Scientist: A histidine stands out near the target's C-terminal end, in a loop between an aspartate and a serine. The protein is an autotransporter-associated beta strand repeat-containing protein from Acetobacter orientalis, possibly just one domain of it.

The target sequence is AIFEGSAGRVEVQDTDASGAFSPVKVSGMQFANNDGQTYVVTGDDLYVTTATTTIRVGDGSSSGASITATLDTVLNDSTVAGGTALVKSDAGTLIITKDQTYTGATTLSGGTLQLGNGGTGGRISSSSAIHNNGALVVDHSDAVALTQGIDGTG

The starting minibinder, 72 residues long, is DDDDKVYYEAFLYKKDGIYYLKVVRVVEDEEGKEKENLFFAYKNKNKQVVKDAYEDIAFKEIGGIEKYEEYI

This is the structural model for those sequences.
């Protein structure tokens, strides 16, 4: 999925009009507008379809650094054998505000990944090793232990 | 990697009632010019939580901190 245009809020629904389960499936996401846009994705889980899920915040250029996207829902990797690894790329900021259940590593290849936004949600699994080639920010009101491996070159 | 020196600096400070840890990665070229990038930041209203995060990052993952400054 690609998100462009003015700042916006997307609510994910995993049921159709009849109430039957109809998951929203993604292989990745991009938040591409560079005018200081703020995006929020919230609601029901996003069902990932690949062993590696890439979330881009930006368009690959430094001008995307002003973009902020908040993932206020869960990346559900229950249908992917071995789970998914998250890759956050491009110059913008991805804020995670719901506790994540994906089991693969977290690679931050550029920009900022922020865990939390001053509340108690937005953790990633302690089994998710972090490869940090950008900036990792933890912003929780409760204690968050850093028990997974963190490496990277910044 | 061709003669650049890489090291980490950590700063623990308080601002507006919130405790902050800021860890920067510093790359120093062979002429002594430095380029700094934020590597890790942690903020929490509880000082000990932030100090625990410093110990986690400093001793478990990056092999030590060359410079540590505390302003609280």
């Amino acid at each position: 999925a690609i998100f462009e245009g003015s700042a916006g809020r997307v609510e994910v629904q995993d049921t159709d009009a009849s109430g039957a389960f109809s998951p929203v499936k993604v292989s990745g996401m991009q938040f591409a507008n560079n005018d200081g846009q703020t995006y929020v994705v919230t609601g029901d889980d996003l069902y990932v379809t690949t062993a590696t899920t890439t979330i881009r915040v930006g368009d690959g250029s430094s001008s995307g650094a002003s973009i902020t996207a908040t993932l206020d829902t869960v990346l559900n990797d229950s249908t992917v054998a071995g789970g998914t690894a998250l890759v956050k790329s491009d110059a913008g900021t991805l804020i995670i505000t719901k506790d994540q259940t994906y089991t693969g590593a977290t690679t931050l290849s550029g920009g900022t990944l922020q865990l939390g936004n001053g509340g108690t949600g937005g953790r990633i699994s302690s089994s998710s090793a972090i490869h940090n080639n950008g900036a990792l920010v933890v912003d929780h009101s409760d204690a968050v232990a850093l028990t997974q491996g963190i490496d990277g070159t910044g | 990697d061709d003669d650049d020196k890489v090291y980490y600096e950590a700063f623990l400070y308080k601002k507006d009632g919130i405790y902050y840890l800021k860890v920067v990665r510093v790359v120093e070229d062979e002429e002594g010019k430095e380029k700094e990038n934020l590597f890790f930041a942690y903020k929490n209203k509880n000082k000990q939580v932030v100090k625990d995060a410093y110990e986690d990052i400093a001793f478990k993952e990056i092999g030590g901190i060359e410079k540590y400054e505390e302003y609280i």

Colleague: All structures here are computed, and each outcome comes from comparing predicted interfaces, with nothing measured. The starting design has no reliable placement on the target.

Scientist: The first trial puts R25L in the binder's second strand, F40Y in its third and D56E in its helix. How does it fare?

Colleague: The calculation disfavors it. Neither version docks convincingly, so there are no dependable contacts to explain why.

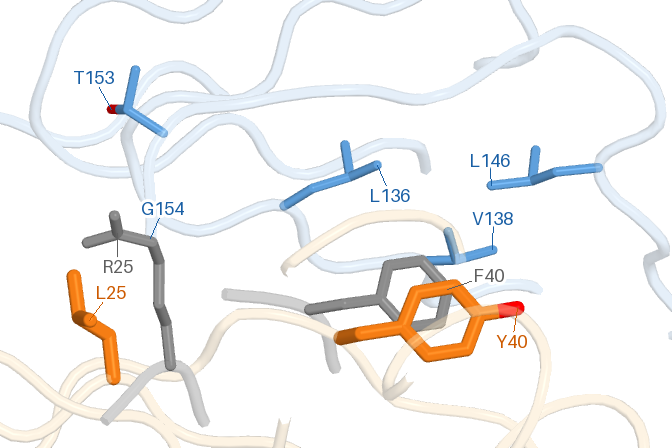
F40Y and R25L near target Leu136, Val138, Leu146, Thr153 and Gly154, with old side chains gray, new ones orange and target residues blue. These views use one predicted model apiece and draw its polar contacts as dashes; some don't hold up in repeat predictions, and the text doesn't count them.

Scientist: What about F39S and Y42F in the third strand, with V49E in the helix?

Colleague: That set is disfavored too. It removes a ring and a hydroxyl from the strand and adds charge to the helix, but the placement stays too uncertain to interpret.

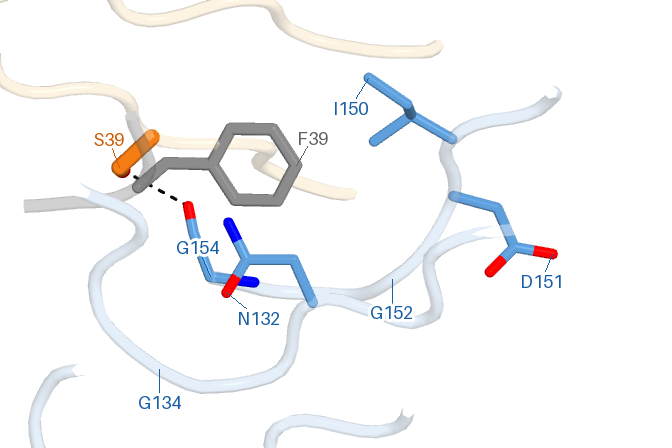
F39S with target Asn132, Gly134, Ile150, Asp151, Gly152 and Gly154.

Scientist: And F40H alone?

Colleague: Disfavored. A smaller, more polar ring leaves the binder still without a settled position.

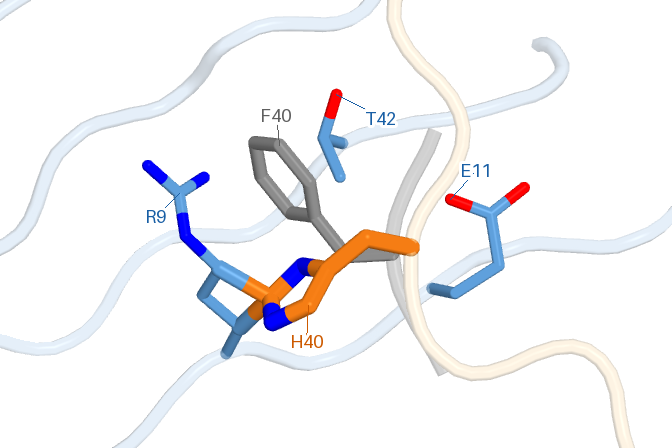
F40H with target Arg9, Glu11 and Thr42, the old binder laid onto the variant's pose.

Scientist: What comes of L38I, F39L and F40P, all in the third strand?

Colleague: The calculation prefers the starting design. Proline lacks a backbone NH and generally suits strands poorly, but without a credible complex that reason is a guess.

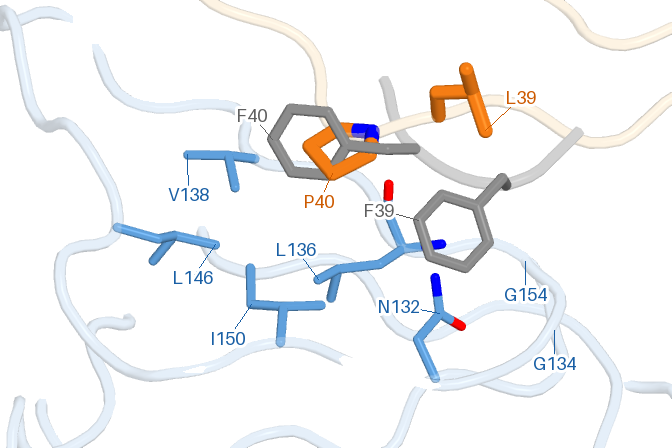
F39L and F40P with target Asn132, Gly134, Leu136, Val138, Leu146, Ile150 and Gly154.

Scientist: Next along that strand is A41E.

Colleague: It is strongly favored by the calculation and becomes the current lead. A defined complex appears, in which binder Glu41 forms backbone hydrogen bonds with target Leu136 and Val138 and rests against Val137. This is the pattern of two strands pairing. Alanine has the same backbone groups, so the longer side chain may help by covering Val137, though the contacts don't fully explain so large an effect.

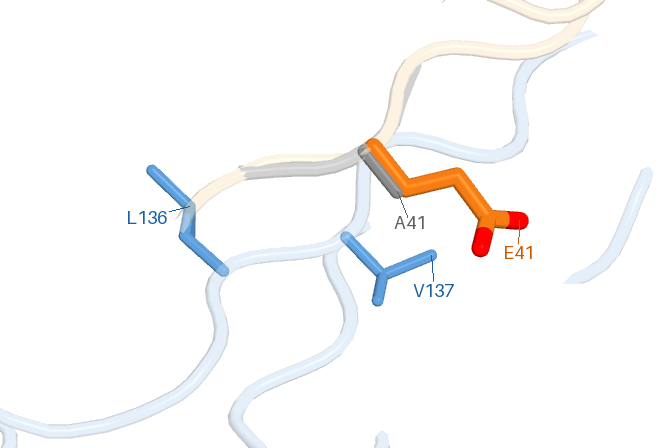
A41E with target Leu136 and Val137.

Scientist: What does V6I do in the first strand?

Colleague: The calculation is indifferent, and Val6 stays. Neither side chain keeps in touch with the target, so the extra carbon apparently has nothing to engage.

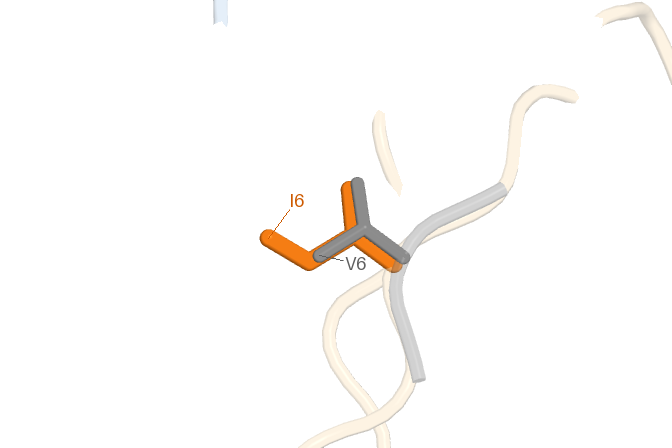
V6I, with no target residue close enough to be drawn.

Scientist: How about R25V with two helix mutations, D56T and E61S?

Colleague: They are heavily disfavored. Binder Ser61 removes a negative charge near target Asp151, and Val25 settles against target Gly154. However, Thr56 keeps the aspartate's hydrogen bond to target Leu146 without its packing. Binder Lys60 also loses its bonds to the backbone of target Leu146 and Gln148, and binder Tyr42 shifts its packing from Val144 to Leu146. Those losses may outweigh the gains.

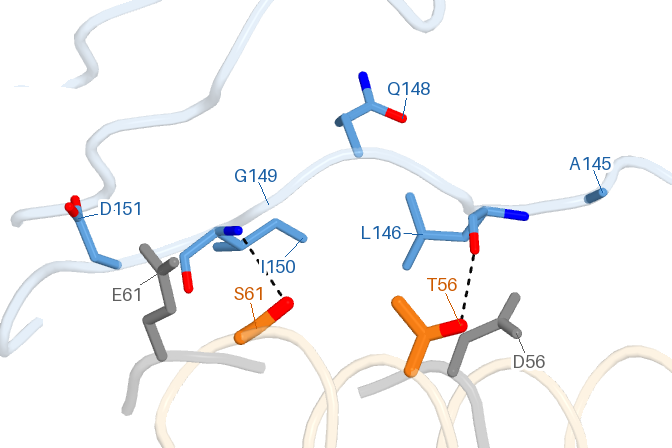
E61S and D56T with target Ala145, Leu146, Gln148, Gly149, Ile150 and Asp151.

Scientist: And R25V and E61S with G63S, in the loop after the helix?

Colleague: This combination is favored, and all three are carried forward. Binder Ser61 keeps the backbone pairing with target Ile150, packs against it, and adds hydrogen bonds to the backbone of Leu146 and Gln148. A small, neutral hydroxyl plausibly suits this loop better than a glutamate beside target Asp151. Binder Val25 lies against target Thr153, where arginine only grazed Gly154, and binder Lys60 meets Thr147. Some contacts go, including binder Asp56's hold on Leu146 and Glu41's packing on Val137. Ser63 has no lasting contact, and no single mutation can take the credit.

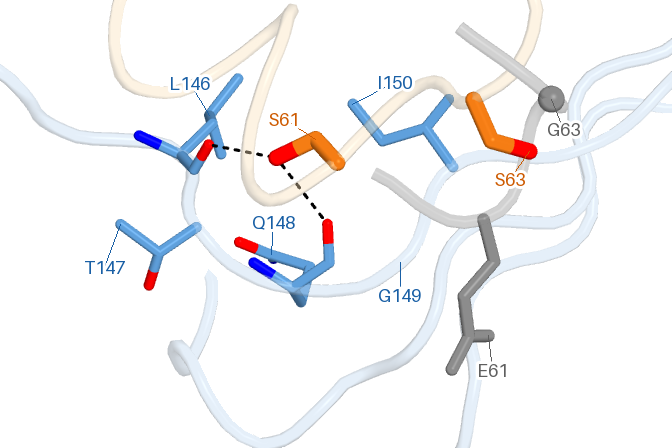
E61S and G63S with target Leu146, Thr147, Gln148, Gly149 and Ile150, the old binder laid onto the variant's pose.

Scientist: What happens with V6Y, F39L and E41Q?

Colleague: They are sharply disfavored, and the model can no longer place the binder. In the current lead, binder Phe39 nestles among target Asn132, Ile150, Asp151 and Gly152, and leucine may fill that space poorly. Tyrosine could also be too bulky where binder Val6 meets target Thr153.

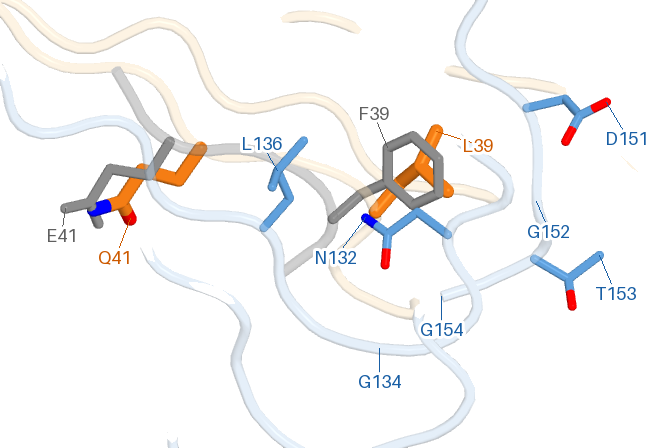
F39L and E41Q with target Asn132, Gly134, Leu136 and Asp151 through Gly154.

Scientist: Then D3N, in the opening loop, with V6I and D56T?

Colleague: The calculation favors this trio, which joins the current lead. The contacts don't show why. Binder Asn3 stays clear of the target, Ile6 only skims target Gly152 and Thr153, and Thr56 brushes target Leu146 and Thr147 much as aspartate did. Binder Ile62 even loses its packing against target Ile150. D56T was in a disfavored set earlier, so that result cannot simply be pinned on threonine.

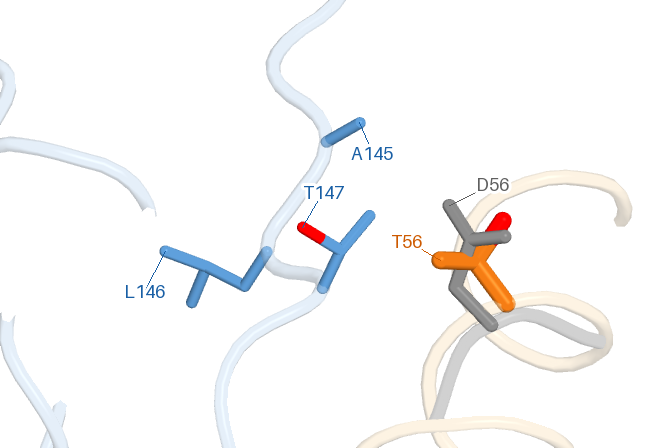
D56T with target Ala145, Leu146 and Thr147.

Scientist: What of Y8W in the first strand, E41Q and the helix mutation K60S?

Colleague: Strongly disfavored, with no trustworthy complex left. Binder Tyr8 hydrogen-bonds to the backbone of target Gly152, which tryptophan may be unable to reach in the same way. Serine is probably too short to replace binder Lys60 against target Thr147. Glu41, back against target Val137 in the current lead, changes too, so the cause is unresolved.

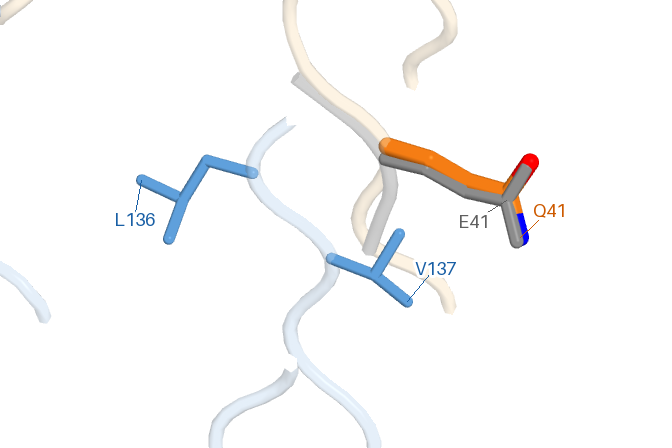
E41Q with target Leu136 and Val137.

Scientist: And N37L, I57L and I62V?

Colleague: The calculation disfavors them by a wide margin, and the docking becomes uncertain. The original residues make only glancing contact: binder Asn37 with target Thr153 and Gly154, Ile57 with Leu146 and Ile150, and Ile62 with Ile150. That doesn't account for the drop, which might involve the binder's own packing.

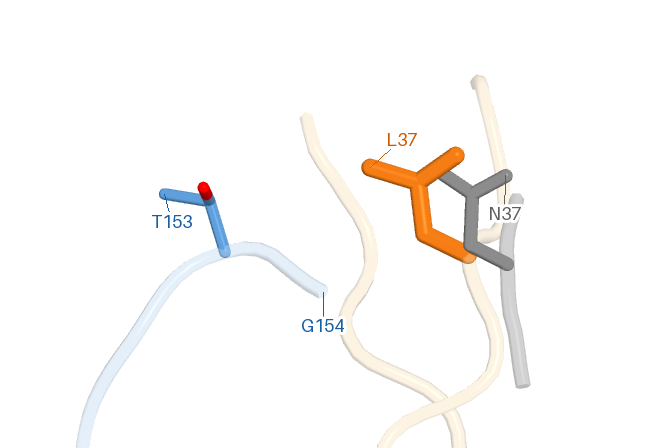
N37L with target Thr153 and Gly154, the variant laid onto the earlier design's pose.

Scientist: How does Y42H do alone?

Colleague: It is heavily disfavored. Binder Tyr42 lies against target Val138 and Val144 and hydrogen-bonds to the Val144 backbone. Histidine still meets both valines but bonds to the Val138 backbone instead. Despite some new contacts elsewhere, binder Lys43 loses its pairing with target Val138 and its packing with Asp139, while binder Phe40 leaves Leu146. Tyrosine's longer reach seems to keep the whole strand seated.

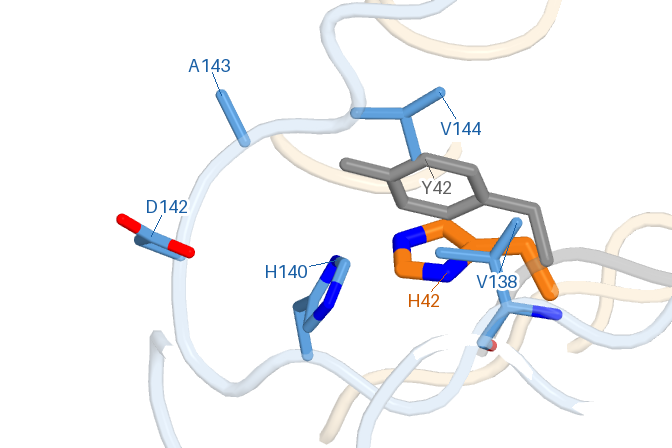
Y42H with target Val138, His140, Asp142, Ala143 and Val144.

Scientist: What about E41R, Y42S and N44S along the same strand?

Colleague: The calculation strongly disfavors them and finds no dependable placement. They reverse the charge at binder position 41, remove the tyrosine ring, and shorten Asn44, which hydrogen-bonds to the backbone of target Asp142 and His140, that loop histidine. Any of these could matter.

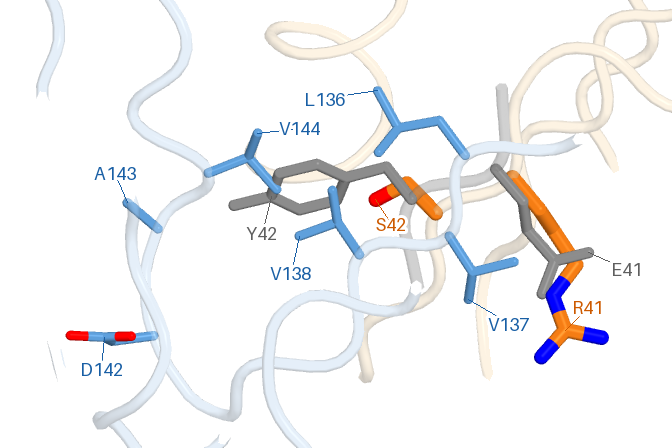
E41R and Y42S with target Leu136 through Val138 and Asp142 through Val144.

Scientist: And the single mutation S61N?

Colleague: It is steeply disfavored. Binder Ser61's hydrogen bonds to target Leu146, Gln148 and Ile150 all disappear, and asparagine merely grazes Ile150. Binder Lys60 also comes away from target Thr147. The amide is probably too large for a niche that suits serine.

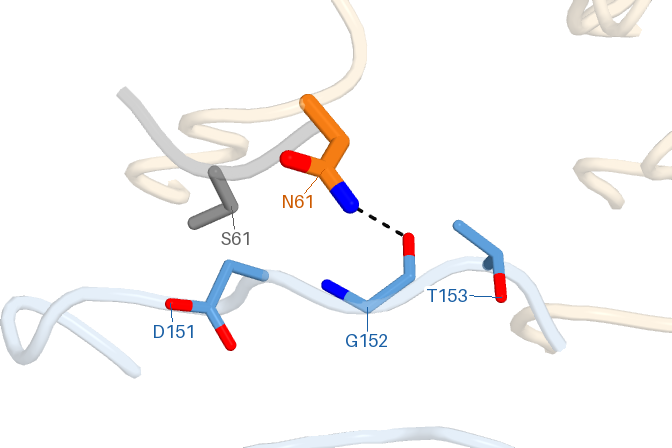
S61N with target Asp151, Gly152 and Thr153, the old binder laid onto the variant's pose.

Scientist: What follows from I6M, V25A and E41Q?

Colleague: They are neither favored nor disfavored, so the current lead stands. Binder Met6 fits more closely against target Gly152 and Thr153, and Ala25 still meets Thr153. Gln41 retains the backbone pairing with target Leu136 and Val138 but lets go of Val137. Gains may offset losses, yet it suggests that position 41 can do without a negative charge.

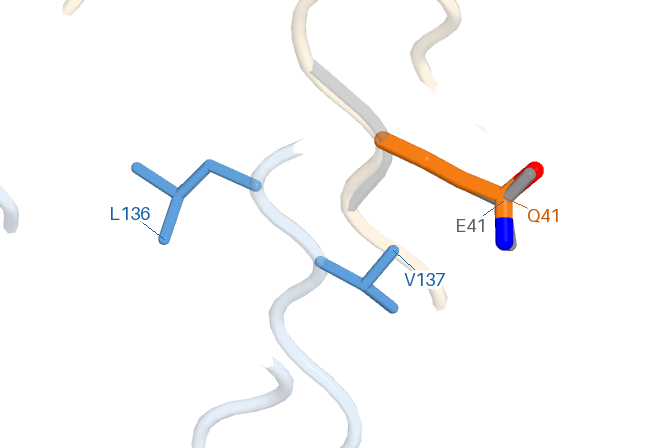
E41Q with target Leu136 and Val137.

Scientist: How about V25E, F39E and K43I?

Colleague: Strongly disfavored, and the binder has no clear position. Glutamate in place of binder Phe39 would put like charge near target Asp151, and Glu25 brings charge to a nonpolar contact with Thr153. Isoleucine cannot form binder Lys43's salt bridge with target Asp139. Each is a plausible cost.

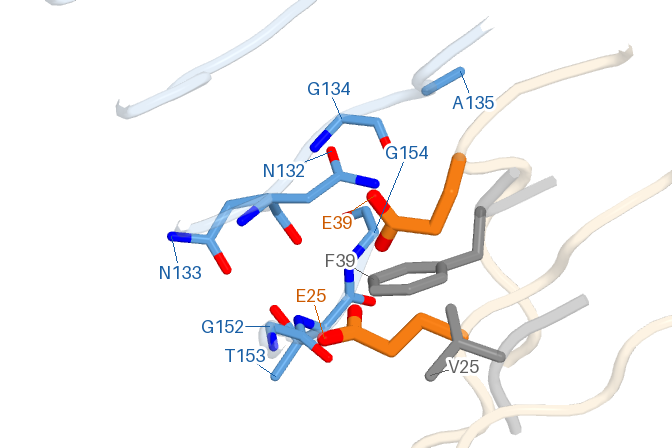
F39E and V25E with target Asn132 through Ala135 and Gly152 through Gly154, the variant laid onto the earlier design's pose.

Scientist: And Y8F, L38K and E41L?

Colleague: The calculation again disfavors the change heavily, leaving the complex uncertain. Phenylalanine lacks binder Tyr8's hydroxyl, its likely link to target Gly152, and lysine puts charge where binder Leu38 covers target Ala135. The effect of Leu41 can't be separated from these.

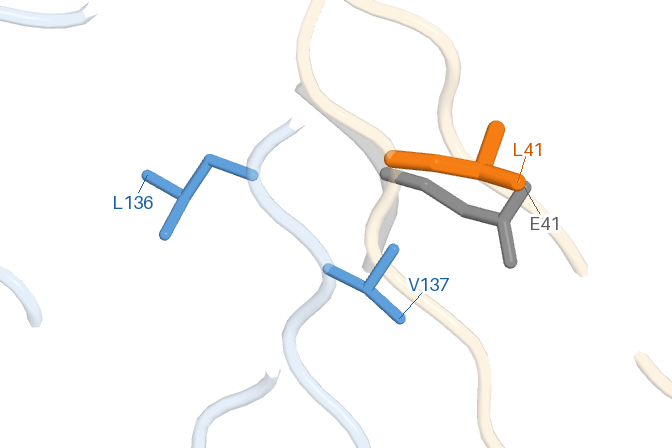
E41L with target Leu136 and Val137.

Scientist: What about N37Y, E41Q and V49T?

Colleague: They are strongly disfavored, although the binder stays docked. Binder Tyr37 loses asparagine's light touch on target Thr153 and Gly154. Gln41 keeps its backbone pairing but leaves target Val137, and Thr49 meets target Ala143 as valine did. These modest changes don't explain the size of the loss.

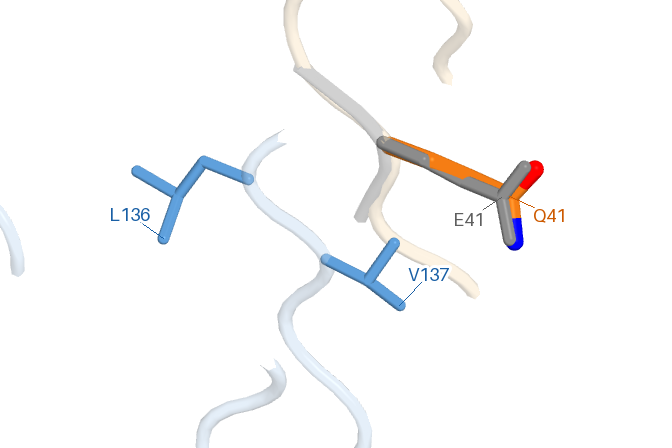
E41Q with target Leu136 and Val137.

Scientist: Which design is best overall?

Colleague: The current lead, carrying D3N, V6I, R25V, A41E, D56T, E61S and G63S. The calculation strongly favors it over the start and predicts its interface with confidence, though real binding is unknown.

Its sequence is DDNDKIYYEAFLYKKDGIYYLKVVVVVEDEEGKEKENLFFEYKNKNKQVVKDAYETIAFKSISGIEKYEEYI

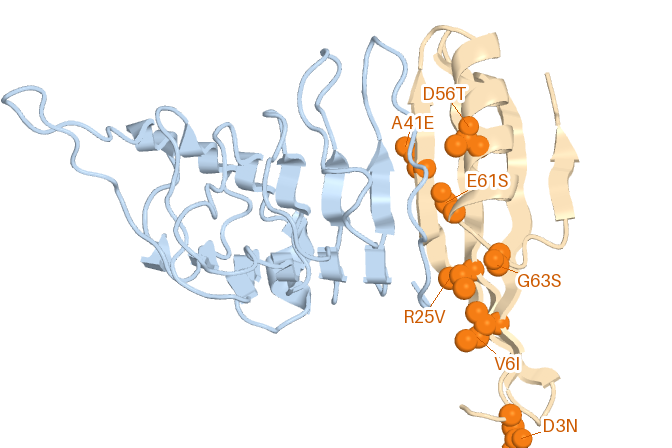
The whole final complex, with the target pale blue, the binder pale orange and side chains that differ from the start as orange spheres.

Scientist: So what does this target want from a binder?

Colleague: The predictions favor a strand that pairs with target Leu136 and Val138 through the backbone of binder positions 39, 41 and 43. Glutamate is favored over alanine at 41, and glutamine can be tolerated in some company. The strand carries aromatic rings: Phe39 between target Asn132 and Ile150, Phe40 against Leu136, Val138 and Leu146, and Tyr42 reaching Val144. Binder Lys43 supplies a positive charge for target Asp139.

Around that strand, the favored design offers hydrogen bonds to the target's loop backbone from Tyr8, Asn44 and the small Ser61. Binder Val25, Leu38, Val49 and Lys60 cover target Thr153, Ala135, Ala143 and Thr147, respectively.

The clearest things to avoid are histidine at 42 and asparagine at 61, each disfavored alone. Less certainly, since those mutations came in groups, the predictions argue against losing Phe39's ring, Tyr8's hydroxyl or Lys43's charge, and against placing an acidic side chain beside target Asp151.